The starting design is a 92-residue minibinder that rests two helices and the loop between them against its target, the DM10 domain of EF-hand domain-containing family member C2 from Bos taurus. All structures and binding outcomes here come from computational prediction, and none has been measured.

Target sequence: ISNTLRFFAKLITHKCADVERMFVISYFLSDDTISVFEPIERNSGYTGGMFLKRVRVKKPGQEVFKSEFSEYIKAEELYVGAKVNVNGYLFFLVNADEYTLNYMERNS

Starting design: DNALAAAARRLAHGSVQSLIWIQLRHLSRAASSGRLSDAEIVEVLTNLLAWVERRERRAPRGSRRWRAASHAIRILRALIRVFKRIRAAEAQ

This is the structural model for those sequences.
Amino acid sequence: ISNTLRFFAKLITHKCADVERMFVISYFLSDDTISVFEPIERNSGYTGGMFLKRVRVKKPGQEVFKSEFSEYIKAEELYVGAKVNVNGYLFFLVNADEYTLNYMERNS
Amino acid sequence: DNALAAAARRLAHGSVQSLIWIQLRHLSRAASSGRLSDAEIVEVLTNLLAWVERRERRAPRGSRRWRAASHAIRILRALIRVFKRIRAAEAQ
């Protein structure tokens, strides 16, 4: 039984070298943490590996006084087509694994 | 009326594919706010289409699930054609 949502993402950037980079964003339902992994691509010039170790990720620009705002990224903000800011990096979620798509369908 | 929103409403009434209905609503909102390009919309729709095609292949032919998946596939293909035409017109 998986408690992890996984999305395939592109980094939104104006750097040509980064345009084709692909990432896997994992959301851990158990504790609302996120990791970002870059699979190895031959001839890309990038080593791959863990881009972001598992951590709770704060939303950018959170107002300290406004307790009504979530300070951390939650599962409902992650869907295919979303643009999500993870520690200052903007990711475009282009796809998800089968478990994640089924999870979102069940919990819609 | 946004084509993505109209497609979402059509699928809500047929609702075997509730994820597609929800995703089209998300795409409609993102497109209306200017947060997605037409190319990005096509990429997302293409990936959703592939998912529904897998569901159709797994469903017994002629079943309610198979028919609902086939309906969603036709809608998604039509949407993809619309956004590709818009992109082609903008390139002129």

On the binder's first helix, L19 lies against target L101, M104 and E105, I22 meets target S108, and H26 meets target Y79. In the binder's loop, the R35 backbone hydrogen-bonds to target K83, while L36 leans on target K83 and F92.

On the second helix, binder V44 covers target V80, G81 and F92, and binder N47 hydrogen-bonds to the backbone of target V94. Binder W51 touches target L101 and hydrogen-bonds to target E98. Salt bridges join binder E40, E43, R54 and R55 to target K83, K10, E98 and E105, respectively. Each candidate makes substitutions in the best binder so far, the incumbent, and is compared with it.

Q: What happens with E43->Y, in the second helix?

A: The modelled interface deteriorates sharply. The glutamate pairs with target K10 and touches target V94, whereas the tyrosine version cannot be placed reliably on the target. Either the lost charge or the bulky ring could be responsible. The starting design remains the incumbent.

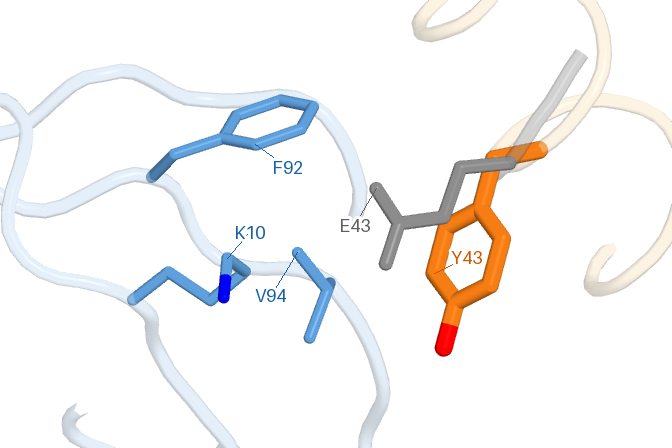
E43->Y is shown near target K10, F92 and V94, with the old side chain gray, the new one orange and target residues blue. Dashes in these pictures mark polar contacts in a single prediction; the text goes by what most predictions agree on, which may be fewer bonds.

Q: How does the binder fare with L19->K, L36->D and W51->K together?

A: This candidate is strongly disfavored by the calculation and is set aside. The original residues, spread over both helices and the loop, cover nonpolar target side chains including F92, L101 and M104. With charges in their place, no dependable pose emerges. Burying charge against such surfaces is probably costly, though no single substitution can be blamed.

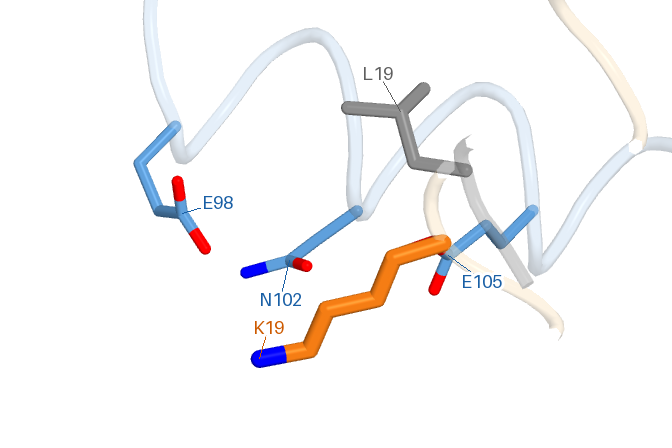
L19->K is shown with target E98, N102 and E105, the old binder overlaid on the new pose.

Q: What does E40->Q do, early in the second helix?

A: Computed binding goes down, so E40 stays. Glutamine still rests on target F92 but cannot form the salt bridge to target K83. Binder L36 also loses its contact with K83, while binder Q23 gains one with target V80. Since glutamine and glutamate are similar in size, the negative charge is the likely asset.

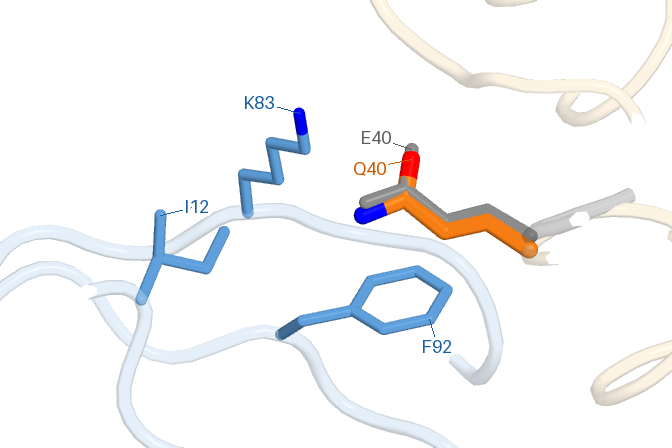
E40->Q is shown beside target I12, K83 and F92.

Q: And L48->F, farther along that helix?

A: Computed binding is about level, and L48 is retained. The leucine only grazes target V80, and the larger phenylalanine settles against it. Binder Q17 and S18 pick up contacts with target E105, but binder V44 loses target G81. Added contact does not necessarily make a better design.

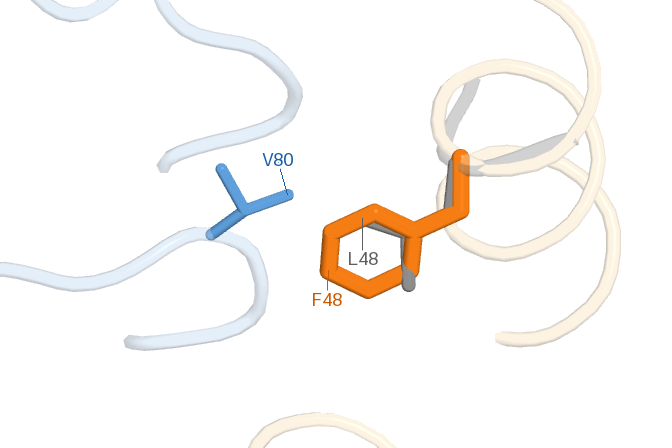
L48->F is shown next to target V80.

Q: What follows from R54->F, also in the second helix?

A: Computed binding goes down steeply, and the incumbent stands. Arginine forms a salt bridge with target E98, for which a phenyl ring is a poor partner. The candidate has no trustworthy placement, so the contacts cannot separate the loss of the bridge from the arrival of the ring.

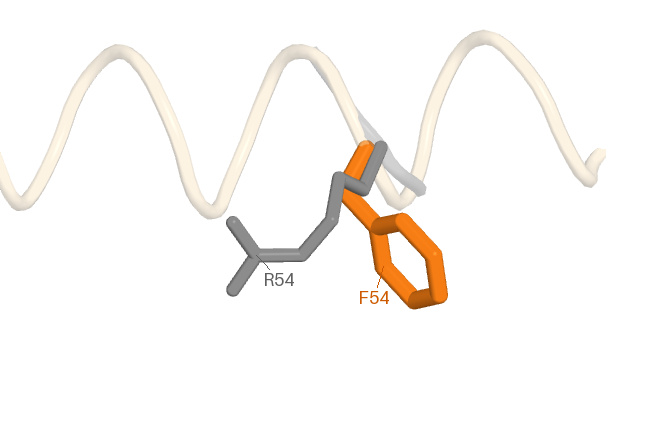
R54->F is shown with the old binder overlaid on the new pose.

Q: What if one aromatic replaces another, with W51->Y?

A: The calculation disfavors it, and W51 stays. Tyrosine keeps the contact with target L101 but hydrogen-bonds to target E105 instead of E98. Binder Q17 and R54 gain packing, yet binder L19 loses target L101 and binder I22 loses target S108. In this setting, the smaller ring may leave the first helix less well seated.

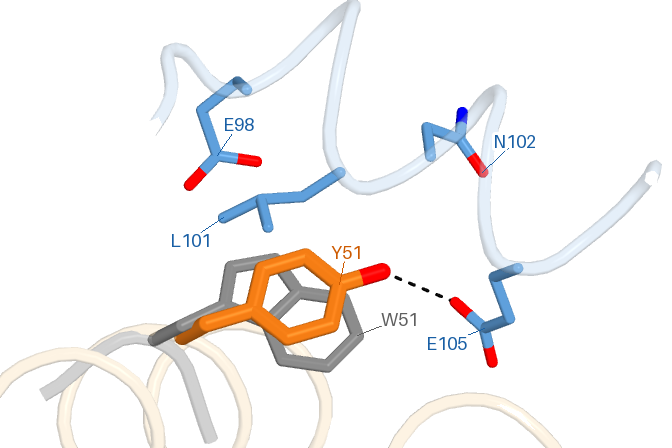
W51->Y is shown among target E98, L101, N102 and E105.

Q: How do V16->I in the first helix and R35->I in the loop work out?

A: The modelled interface deteriorates greatly, and neither is kept. In the incumbent, V16 hardly reaches target E105, and R35 holds target K83 through its backbone. Isoleucine could in principle do both, yet the candidate's position on the target becomes uncertain. The contacts do not explain this result.

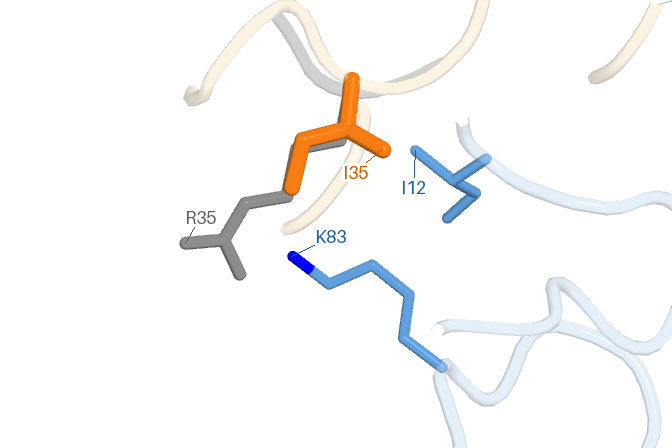
R35->I is shown with target I12 and K83, the old binder superimposed on the new pose.

Q: What comes of pairing E43->I with R55->K in the second helix?

A: The modelled interface improves, and this candidate becomes the incumbent. I43 gives up the salt bridge to target K10 but stays against target V94, while K55 preserves the bridge to target E105. Isoleucine plausibly suits the nonpolar valine better, though neither substitution is tested alone. The K10 bridge appears dispensable, which suggests that the earlier trouble with Y43 lies in its ring.

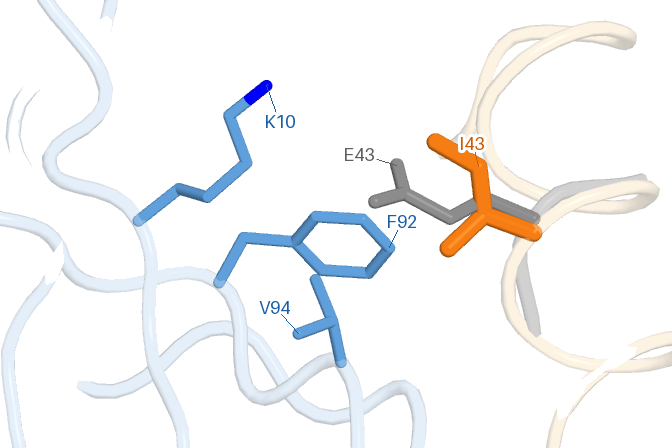
E43->I is shown near target K10, F92 and V94.

Q: What is the effect of L19->F, in the first helix?

A: Computed binding goes up by a large margin, and F19 is carried forward. Phenylalanine keeps the contacts with target M104 and E105 and drops the one with L101. Elsewhere, the binder's V16 backbone now hydrogen-bonds to target E105 and its W51 to target N102, while its Q23 leaves target Y79. The broad ring may seat this end of the binder more snugly on the target helix.

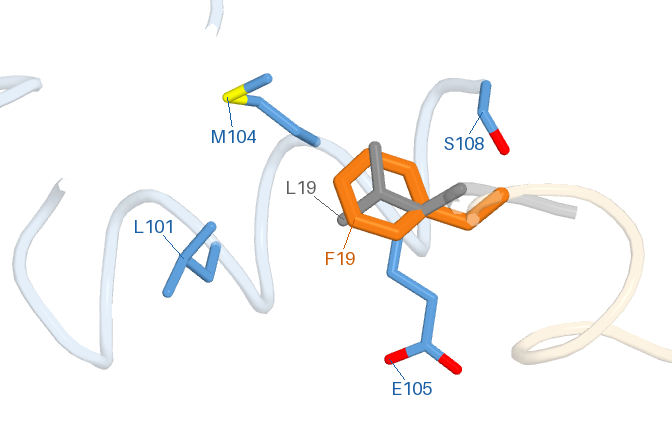
L19->F is shown with target L101, M104, E105 and S108.

Q: How does a candidate with A30->D, R35->V and W51->Y compare?

A: It is slightly favored by the calculation, and all three substitutions enter the incumbent. Where the first helix's A30 has no stable contact, D30 hydrogen-bonds to target Y79, as binder R29 now does too. V35 keeps the backbone bond to target K83 and adds packing against it.

Like the tryptophan, Y51 touches target L101 and hydrogen-bonds to N102. It also rests on target E98, bonds to the L101 backbone and trades packing on E105 for a hydrogen bond. Since W51->Y alone is disfavored in the starting design, either its surroundings now suit it or its companions offset a cost.

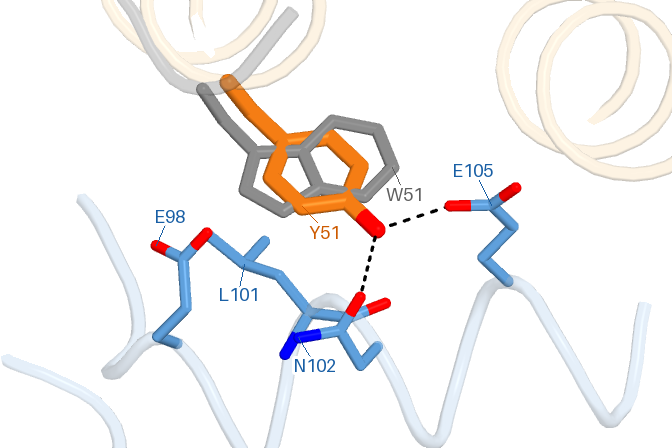
W51->Y is shown beside target E98, L101, N102 and E105.

Q: What about V16->Y together with Y51->R?

A: The calculation heavily disfavors the pair, leaving the incumbent in place. Y16 loses the backbone hydrogen bond to target E105. R51 forms a salt bridge with target E98 and still contacts L101 and N102, but lacks tyrosine's bonds to E105 and the L101 backbone. Although new hydrogen bonds appear elsewhere, binder F19, V35 and V44 lose packing on target M104, K83 and G81, respectively. The polar gains apparently cannot repay a looser fit, and either substitution could be the cause.

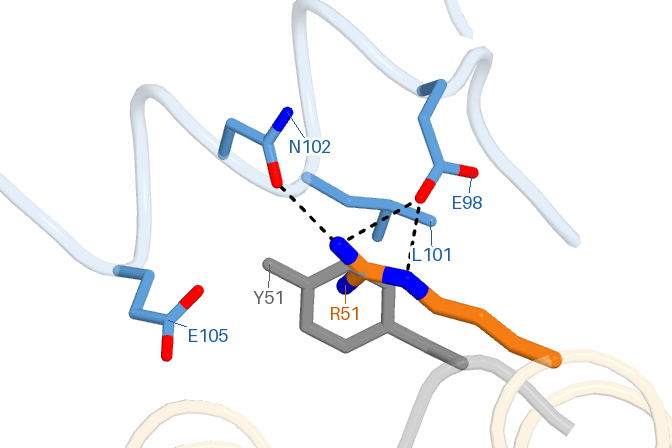
Y51->R is shown among target E98, L101, N102 and E105.

Q: Where do H26->Q and R54->I, one in each helix, lead?

A: The modelled interface holds about steady, and neither is adopted. Q26 stays against target Y79 and adds a hydrogen bond to it as binder R29 loses its own. I54 gives up the salt bridge and scarcely reaches target E98, while binder S15 and N47 gain hydrogen bonds. The bridge seems replaceable here, so its loss may not fully account for the R54->F result.

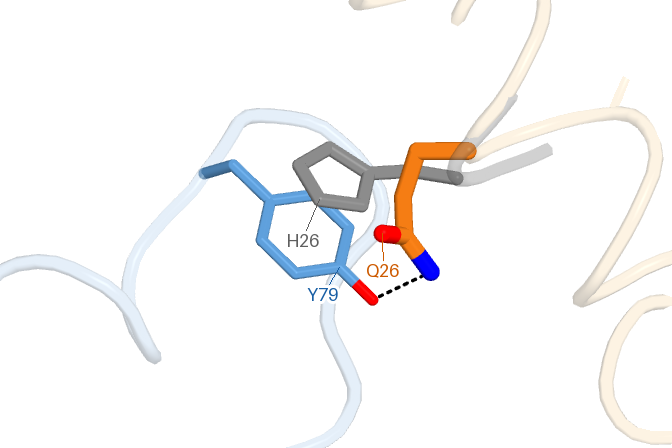
H26->Q is shown next to target Y79.

Q: What do S15->G, I22->T and H26->K do to the first helix's side of the interface?

A: Computed binding hardly moves, and the incumbent stays. Position 15 only brushes target E105 and S108 with either residue, and T22 largely withdraws from S108. K26 lies on target Y79 as histidine does, probably through its hydrocarbon stem. Binder N47 gains a hydrogen bond to target N95.

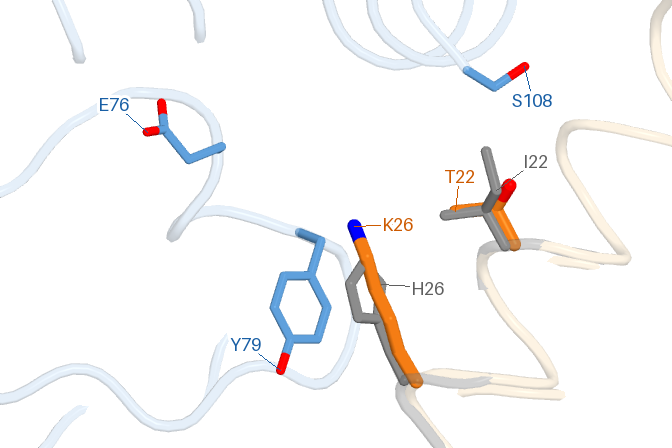
H26->K and I22->T are shown with target E76, Y79 and S108.

Q: What does S15->G do alone?

A: The calculation has no real preference, so S15 remains. Glycine, like serine, sits at the fringe of target E105 and S108, and binder Y51 adds packing on target N102. The serine side chain seems to contribute little.

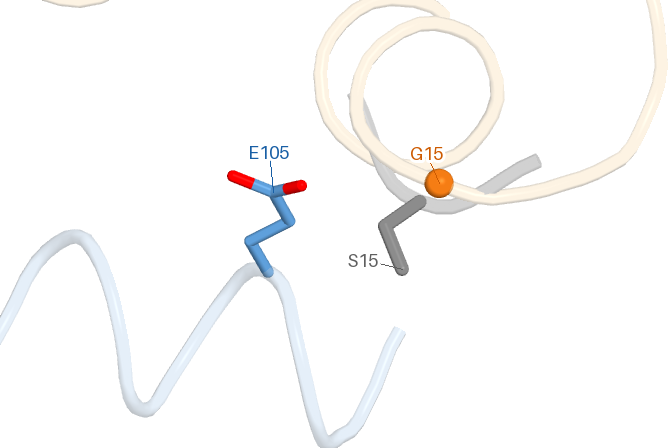
S15->G is shown near target E105.

Q: And S15->G combined with I22->T?

A: Computed binding is essentially unchanged, as is the incumbent. Position 15 remains marginal, and threonine loses most of isoleucine's contact with target S108. The binder's F19 backbone hydrogen-bonds to S108, perhaps compensating, while its R29 releases target Y79.

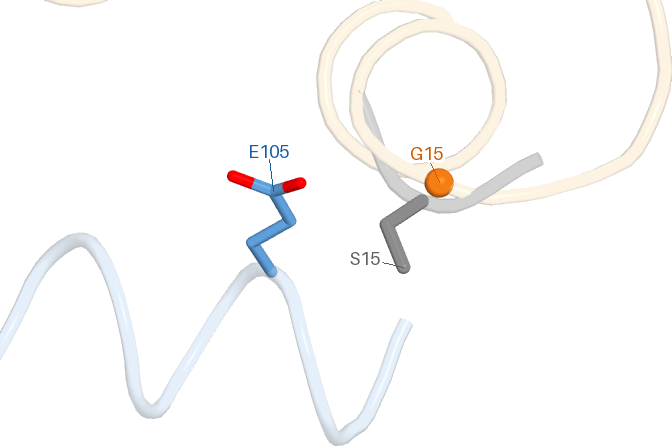
S15->G is shown alongside target E105.

Q: How does I22->T fare with D38->P, at the start of the second helix?

A: The modelled interface neither improves nor deteriorates appreciably, and the pair is not kept. T22 again only skims target S108, while binder S15 and L48 gain contacts with target E105 and V80. Position 38 has no lasting target contact either way, and proline is often tolerated in a helix's first turn.

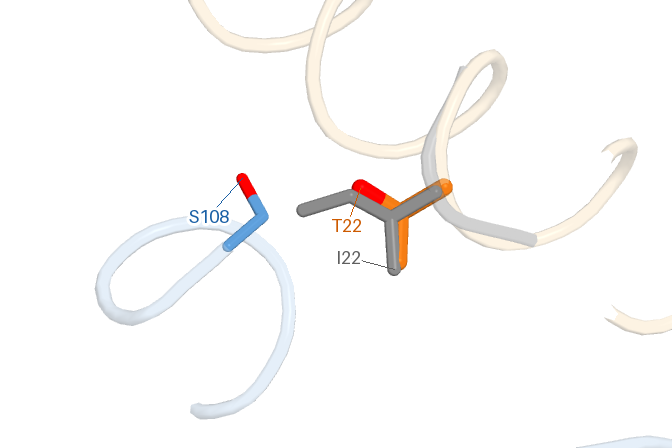
I22->T is shown beside target S108.

The best design overall carries L19->F, A30->D, R35->V, E43->I, W51->Y and R55->K. The calculation strongly favors it over the start and predicts its interface with confidence.

Final design: DNALAAAARRLAHGSVQSFIWIQLRHLSRDASSGVLSDAEIVIVLTNLLAYVERKERRAPRGSRRWRAASHAIRILRALIRVFKRIRAAEAQ

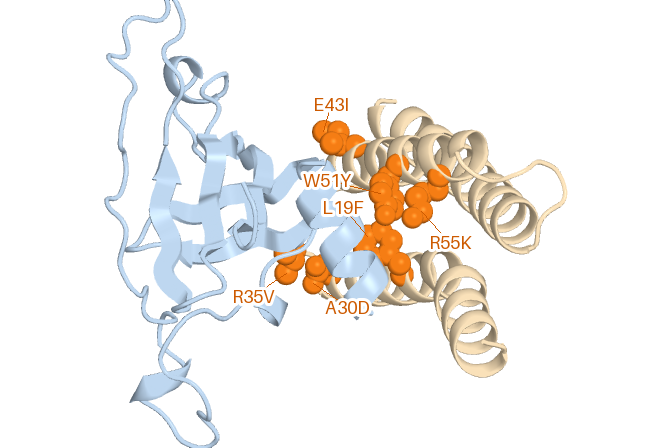
The final complex is shown with the target pale blue, the binder pale orange and the side chains that differ from the start as orange spheres.

Against the target's strands, the predictions favor compact nonpolar side chains: binder V35, L36, I43 and V44 over the patch around target K83, F92 and V94. They also favor a negative charge at binder position 40, facing target K83. Binder N47 supplies a hydrogen bond to the target backbone, though neither it nor V44 is varied.

Against the target's helix, the clearest preference is phenylalanine at binder position 19, on target M104 and E105. An aromatic residue at binder position 51 covers target L101, with the choice of tryptophan or tyrosine possibly depending on its neighbors. Positive binder residues R54, K55 and R58 meet target E98 and E105, and polar R29 and D30 reach target Y79. Binder positions 15, 22, 26 and 38 tolerate the substitutions tried.

The predictions argue against tyrosine at binder position 43, phenylalanine at 54 and neutralizing 40. They also disfavor, as combinations, charges at 19, 36 and 51, isoleucines at 16 and 35, and Y16 with R51. What they favor overall is closely fitted nonpolar contact, bordered by hydrogen bonds and complementary charges.